# Designing a minibinder against a charged face of chorismate mutase

The target, a chorismate mutase from Chloroflexota, presented a surface of helices and loops rich in carboxylates, with some basic and neutral polar groups and little exposed hydrocarbon. Such a surface is comfortable in water, so a binder has to compensate for the solvent it displaces. The structures and outcomes below were all computed, and none was measured.

Target sequence: MNQFRGIRGATTSDGNSQSEIEEATSELLQACISKNDVETEDIAAAIFTVSQDITAYNPATVARKRLNWNFVPLLDVYQAPISSDLKYCIRVLLLVNSNKSQEELSKNFQYLKNAKHLREN

Starting binder, 89 residues: GYITYKFKRRYFKGNDSEEEVEEEIKEIIAKALARIIRKAFGIDVPAEEAEAYLEDKAGAKVEISVDPDDDDDGNYLDISVTVNIPKPQ

Here is the predicted structure of the unmutated complex.
Amino acid sequence: MNQFRGIRGATTSDGNSQSEIEEATSELLQACISKNDVETEDIAAAIFTVSQDITAYNPATVARKRLNWNFVPLLDVYQAPISSDLKYCIRVLLLVNSNKSQEELSKNFQYLKNAKHLREN
Amino acid sequence: GYITYKFKRRYFKGNDSEEEVEEEIKEIIAKALARIIRKAFGIDVPAEEAEAYLEDKAGAKVEISVDPDDDDDGNYLDISVTVNIPKPQ
């Protein structure tokens, strides 16, 4: 029985160019859905946050154009600047239908590149 | 007649080795086939057994392709899986 669940992830981009943001976002989303056995049709929404130094491209556009998430509601939001000095940070919250427990999914949240130290928080 | 199930995913290669990419794609395809079995028959089959189940028990025709993305210089692969399952008589 599928139930409503959340999956969290974070990574950093190498810089503020379209291609760097595309690569970082694609890698992050692929890890989130592959490691947690999520089909895109079961994603109810994806919410991205970016640090203020990411201005060249939206992670939501990467999901739509590069990963073909054409039916997933997507939202980009600026990250609150008070909690980190991590540069070029991209975070995602996926709201999904899954047959896995929230506890099981929480063991597979994806923290990549310089975002690895965020895993425990 | 047949009932057709499709799975498509664009895969980002990143800096992974060809061996890592091949193994991850193999796993993605196996899990996609298991999900199709769940959708078609309501049962859970281990991913590594899914293709054999479809071909040997369900009489399905399974077609798989993995091709480079046509609008990029090799960073993405298009995975396509089509499964045709015979309709009940």

The binder's first strand lay across the site, with R9 against target I33 and S34, R10 against L67, Y11 against Q30, and F12 against E23, S26 and E27. Its first helix faced target D37, E39 and E41, while Y76 on strand 3 met S26 and R66. Mutations always refer to the binder, and each trial was compared with the best design so far, called the working design.

## Helix 1 and the contacting strands

Trial 1, K39P/Y76T, made predicted binding much weaker. Binder K39 had formed a salt bridge with target E41, and Y76 had hydrogen-bonded to target S26 while packing against S26 and R66. The variant could not be placed reliably. Proline may have disturbed the helix, and threonine lacks tyrosine's reach, but the two effects were not separated.

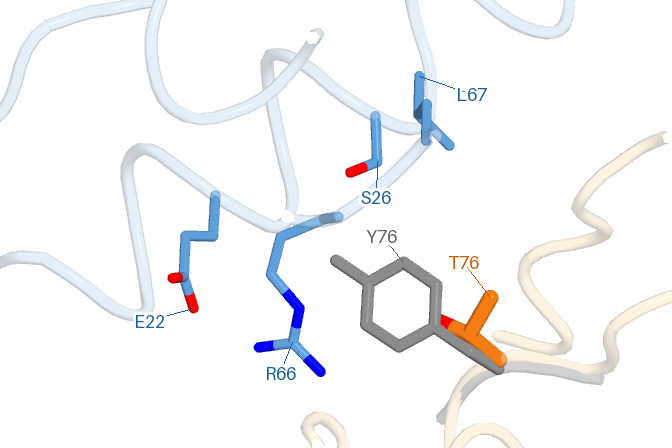
Y76T superposed on the earlier pose near target S26, R66 and L67, with the old side chain gray, the new one orange and target residues blue. These views use one predicted model apiece and draw its polar contacts as dashes; some don't hold up in repeat predictions, and the text doesn't count them.

In trial 2, I28V/R35E was predicted to be damaging. Both positions lay in helix 1, where I28 had no consistent target contact and R35 rested against target E39. No dependable binding mode emerged. A carboxylate facing that acidic loop could have been repelled, although shortening I28 might also have loosened the binder's fold.

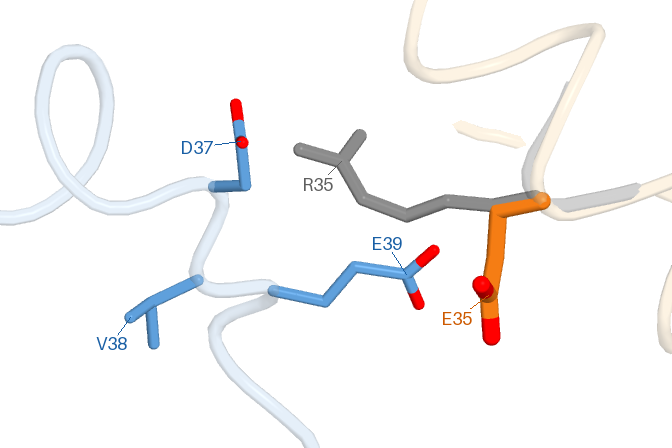
R35E overlaid on the earlier pose beside target D37, V38 and E39.

With R10K/R35S in trial 3, the modelled interface deteriorated sharply. Binder R10 had packed against target L67, despite lying near the like charge of R66, and R35 had leaned on target E39. The replacements removed both guanidinium groups, and the variant's position became uncertain. The starting sequence remained the working design.

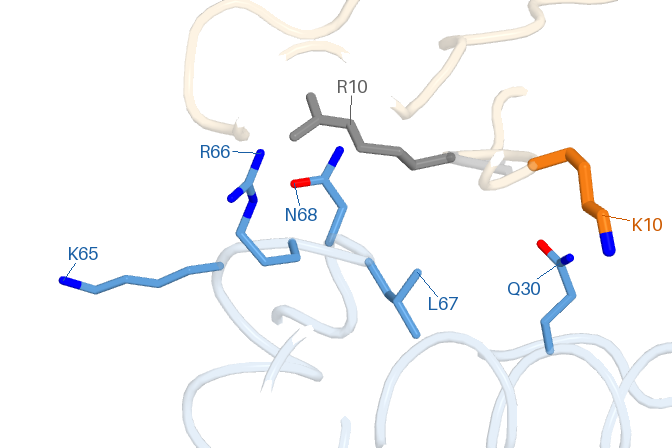
R10K on the earlier pose, near target R66, L67 and N68.

## The binder's loops and the acidic patches

Trial 4 introduced N75K, and predicted binding was stronger. In the loop before strand 3, asparagine had only grazed target E23, whereas the longer, positive lysine formed a salt bridge with it. That pairing probably explained the gain, which came even though binder D69 lost its bridge to target R66. N75K was carried forward.

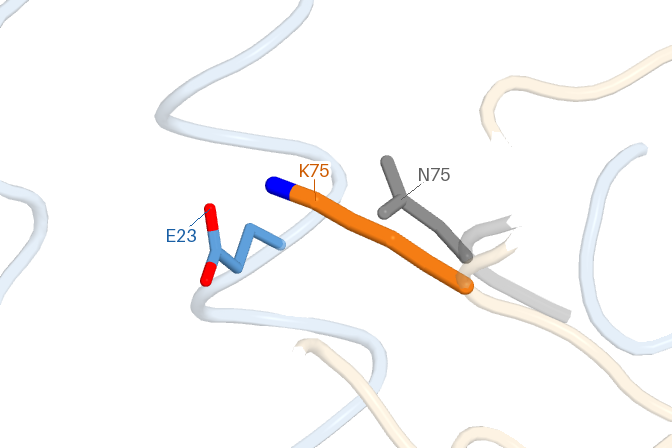
N75K beside target E23.

P88Q, in trial 5, was predicted to be severely damaging. This proline near the binder's C-terminus had made no lasting contact with the target, yet the variant had no trustworthy placement. The contacts did not explain the result.

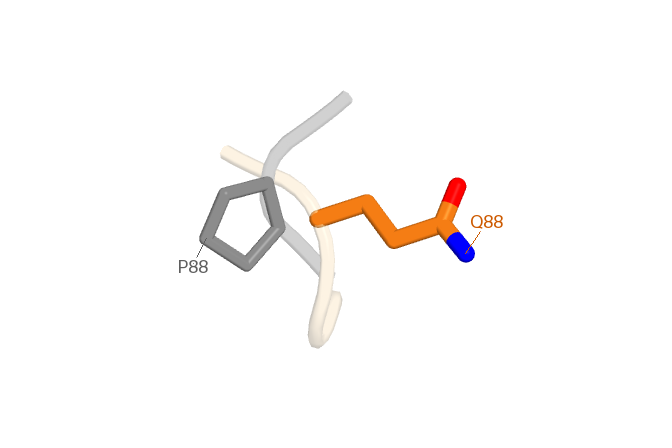
P88Q on the earlier pose, with no target residue close enough to draw.

The modelled interface improved in trial 6 with K31N/I36R. In helix 1, K31 had packed against target D37 and formed a salt bridge with it, while N31 only brushed it. Position 36 went from an isoleucine with no regular contact to an arginine paired with target E39. Elsewhere, binder F7 gained packing against E39, and R9 regained its contacts with target I33 and S34, while R35 lost a bridge to target D42.

A long cation suited the acidic loop, making R36 a plausible contributor, but neither mutation was tested alone. Both entered the working design.

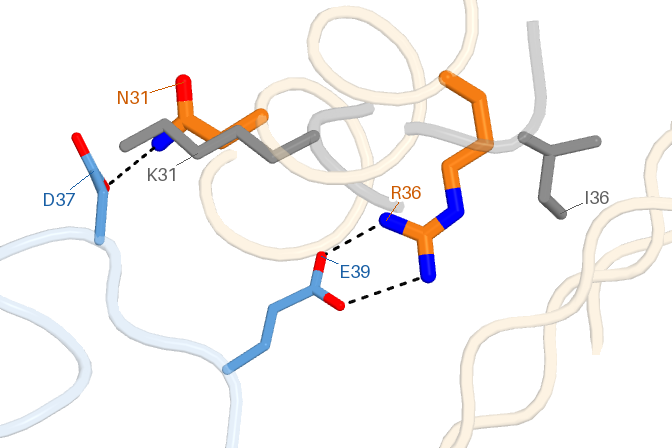
K31N/I36R facing target D37 and E39.

## Strand 1 and the adjoining helix

Trial 7 tested R10K alone and gave far weaker predicted binding. Arginine had packed against target L67, and with lysine the binder no longer settled into a reliable position. Since the charge was preserved, the flat guanidinium group or its hydrogen-bonding geometry probably mattered. This mutation might also have been enough to account for trial 3.

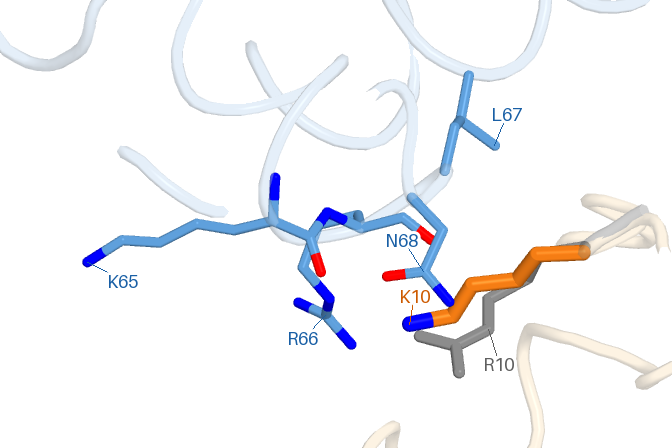
R10K superposed on the earlier pose by target K65, R66, L67 and N68.

Reversing that charge with R10E in trial 8 was also predicted to be highly damaging. Glutamate might have seemed a natural partner for nearby target R66, but it replaced the arginine resting on L67 and left no credible arrangement of the complex. Fit appeared to matter more here than simple charge matching.

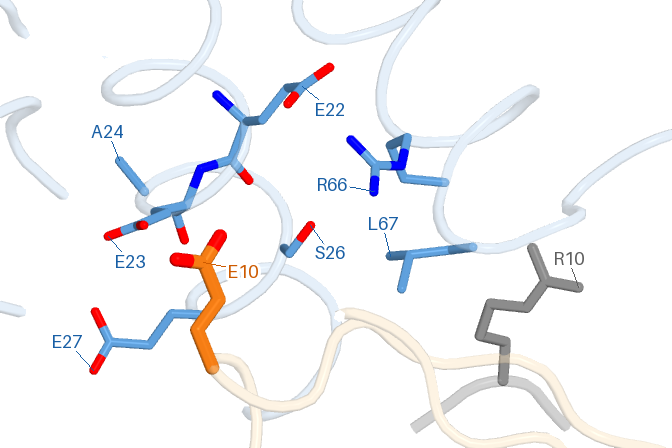
R10E on the earlier pose, with target E23, E27, R66 and L67 among the residues shown.

Predicted binding weakened with E24T in trial 9. The helix 1 glutamate had just reached target S34, and threonine made no sustained contact. Binder R10 gained a hydrogen bond to the backbone of target R66, so the contacts offered little explanation. Threonine's lower helix propensity was one possibility.

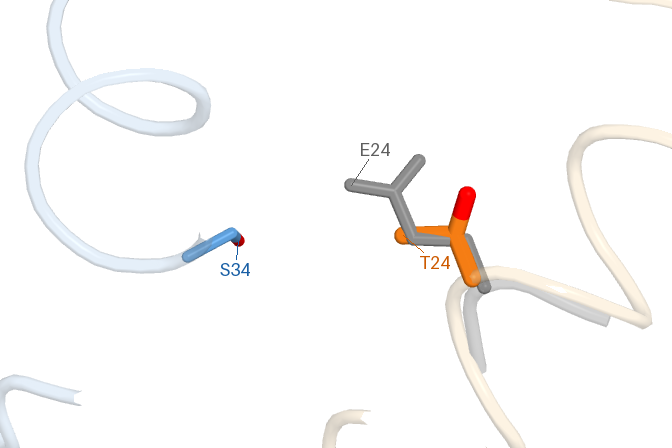
E24T near target S34.

Trial 10 combined F12Y/R36I, and the modelled interface deteriorated greatly. Y12 preserved phenylalanine's packing against target E23, S26 and E27, along with the backbone hydrogen bond to Q30. Returning position 36 to isoleucine removed the salt bridge with target E39, and binder F7 lost its packing there too. The visible losses pointed toward R36I, though a cost from the added hydroxyl could not be excluded.

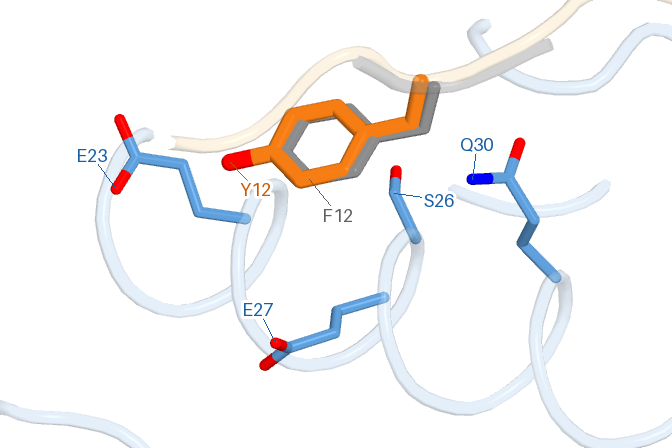
F12Y against target E23, S26, E27 and Q30.

For R9D/R36Y in trial 11, predicted binding was much weaker. Binder R9 had packed against target I33 and hydrogen-bonded to S34, while R36 had paired with E39. The variant's placement was unresolved. Removing two cations and adding an anion probably suited this acidic surface poorly, but either mutation could have dominated.

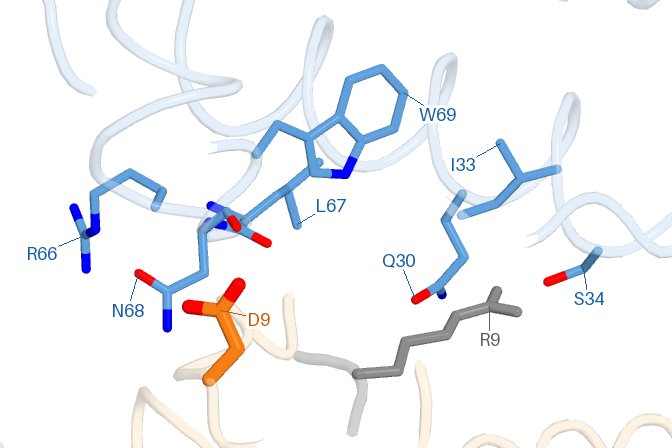
R9D overlaid on the earlier pose near target Q30, I33 and S34.

R10L/Y76K was predicted to do substantial damage in trial 12. Both original residues had packed against target L67, and Y76 had also contacted R66 and packed against and hydrogen-bonded to S26. No convincing complex remained. Leucine lacked arginine's polar tip, while lysine exchanged an aromatic ring for a positive charge near R66, and either could have contributed.

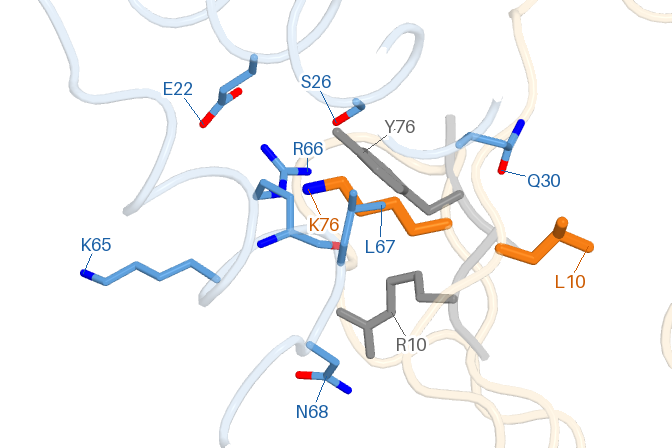
R10L/Y76K on the earlier pose around target S26, R66 and L67.

In trial 13, F7T/R10Q left the modelled interface far poorer. These strand 1 positions had packed against target E39 and L67, respectively, and the variant could not be positioned with confidence. Smaller polar side chains may have covered too little surface, although their separate costs were unknown.

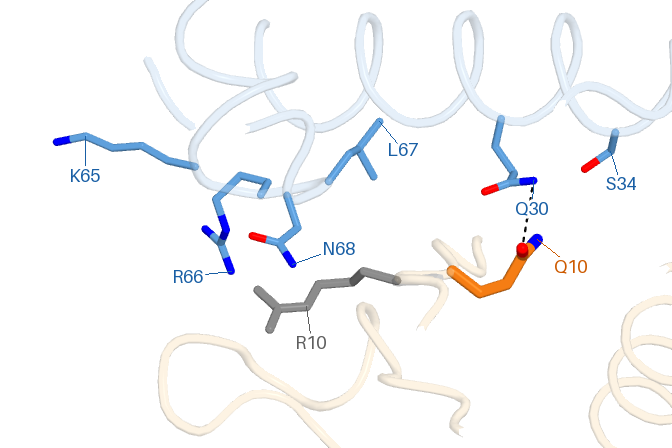
R10Q near target Q30, R66, L67 and N68.

Trial 14, R9Q/Y11F, was predicted to be advantageous. Q9 only skimmed target I33 and S34, giving up arginine's packing and hydrogen bond, while F11 kept tyrosine's packing against Q30. Binder R10 gained a hydrogen bond to the backbone of target R66, and R35 gained one to the backbone of D37.

The pair may have let the binder seat more favorably, although the R10 bond had also appeared in trial 9 without an overall benefit. Neither mutation could be credited separately, and both joined the working design.

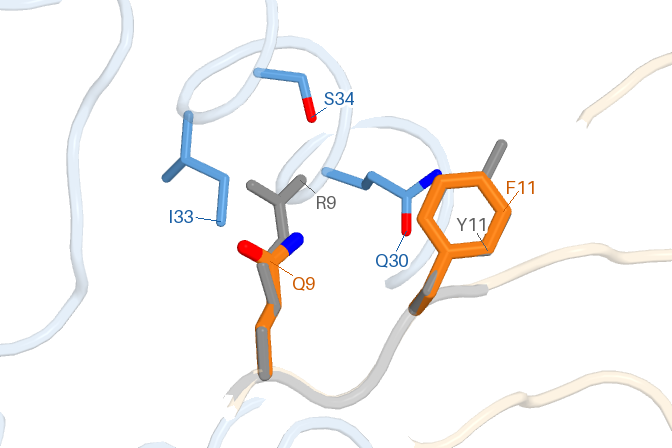
R9Q/Y11F beside target Q30, I33 and S34.

## Around the target's D37–E39 loop

Predicted binding fell steeply with R36H/D73N in trial 15. Binder R36 had formed a salt bridge with target E39, whereas loop residue D73 had made only glancing contact with R66. The variant lacked a well-defined binding mode. Histidine, shorter and mostly neutral, was probably a poor substitute for arginine, though D73N was not tested separately.

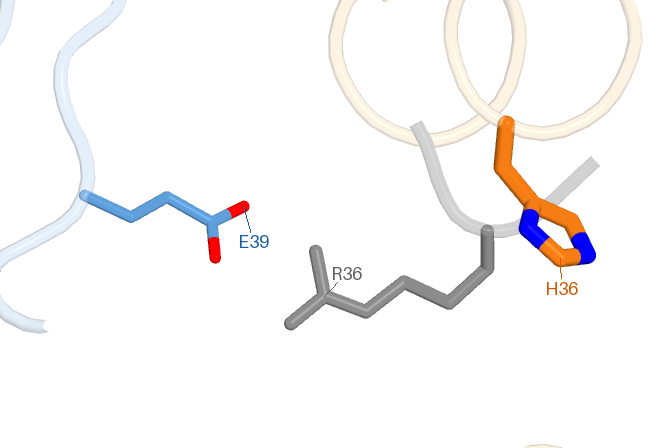
R36H superposed on the earlier pose at target E39.

F7Y alone, in trial 16, was predicted to be very damaging. Phenylalanine had packed against target E39, and adding a hydroxyl left the binder without a reliable placement. There may have been no room or hydrogen-bonding partner for that group, but the contacts did not establish a cause.

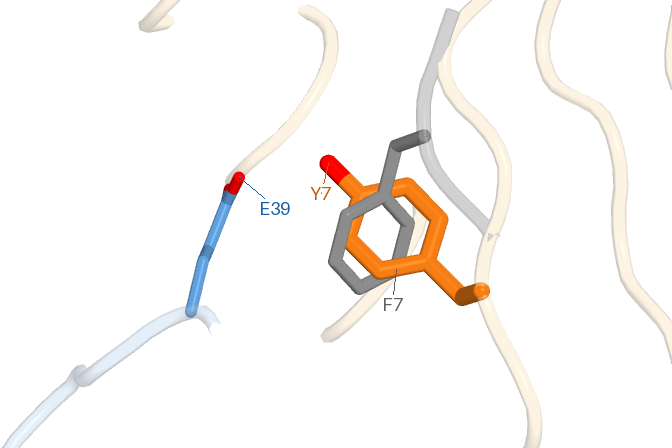
F7Y on the earlier pose next to target E39.

Trial 17 placed F7E at the same position, and the modelled interface deteriorated markedly. E7 still packed against target E39, but now brought two negative charges together. New salt bridges from binder K39 to target E39 and D42 did not compensate. Together with F7Y, this suggested a preference for a nonpolar ring, even beside a charged residue.

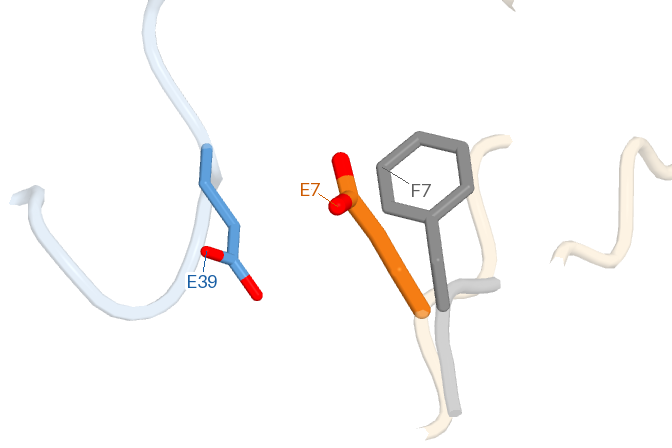
F7E beside target E39.

In trial 18, R35F/Y76E gave far weaker predicted binding. Binder R35 had formed salt bridges with target D37 and E39, packed against E39 and hydrogen-bonded to the D37 backbone. Y76 had packed against target S26, R66 and L67 and hydrogen-bonded to S26. The variant's position was indeterminate. Phenylalanine could not supply arginine's polar interactions, nor glutamate tyrosine's broad ring, so both losses plausibly mattered.

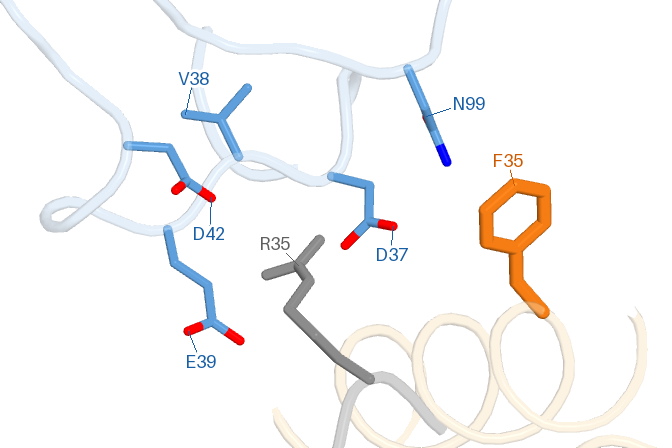
R35F overlaid on the earlier pose near target D37, E39 and D42.

## The complete interface

The best design came from trial 14 and carried R9Q/Y11F/K31N/I36R/N75K. Its predicted binding was much stronger than that of the starting design, and its interface was modelled with confidence.

Final binder: GYITYKFKQRFFKGNDSEEEVEEEIKEIIANALARRIRKAFGIDVPAEEAEAYLEDKAGAKVEISVDPDDDDDGKYLDISVTVNIPKPQ

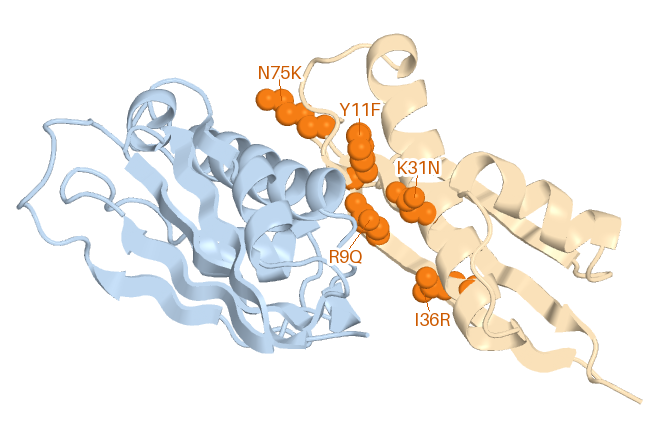
The final complex, with the target pale blue, the binder pale orange and side chains that differ from the start as orange spheres.

The predictions favored long cations facing the target's acidic patches: binder K75 at target E23, R35 at D37 and E39, and R36 at E39. Only K75 was supported by a single mutation. Position 10 specifically favored arginine, which packed against target L67 and N68 and hydrogen-bonded to the R66 backbone.

Aromatic residues supplied much of the remaining modelled contact, with binder F7 on target E39, F11 on Q30, F12 across E23, S26 and E27, and Y76 on S26, R66 and L67. Neutral amides were accommodated at positions 9 and 31, each alongside another mutation.

The predictions argued against acids facing the D37–E39 loop, polar replacements for F7, and the loss of R10 or of P88 outside the interface. Every combination that removed R35, R36 or Y76 also fared worse. Overall, they favored well-placed positive charges and closely fitted rings, at an interface where even conservative substitutions could be costly.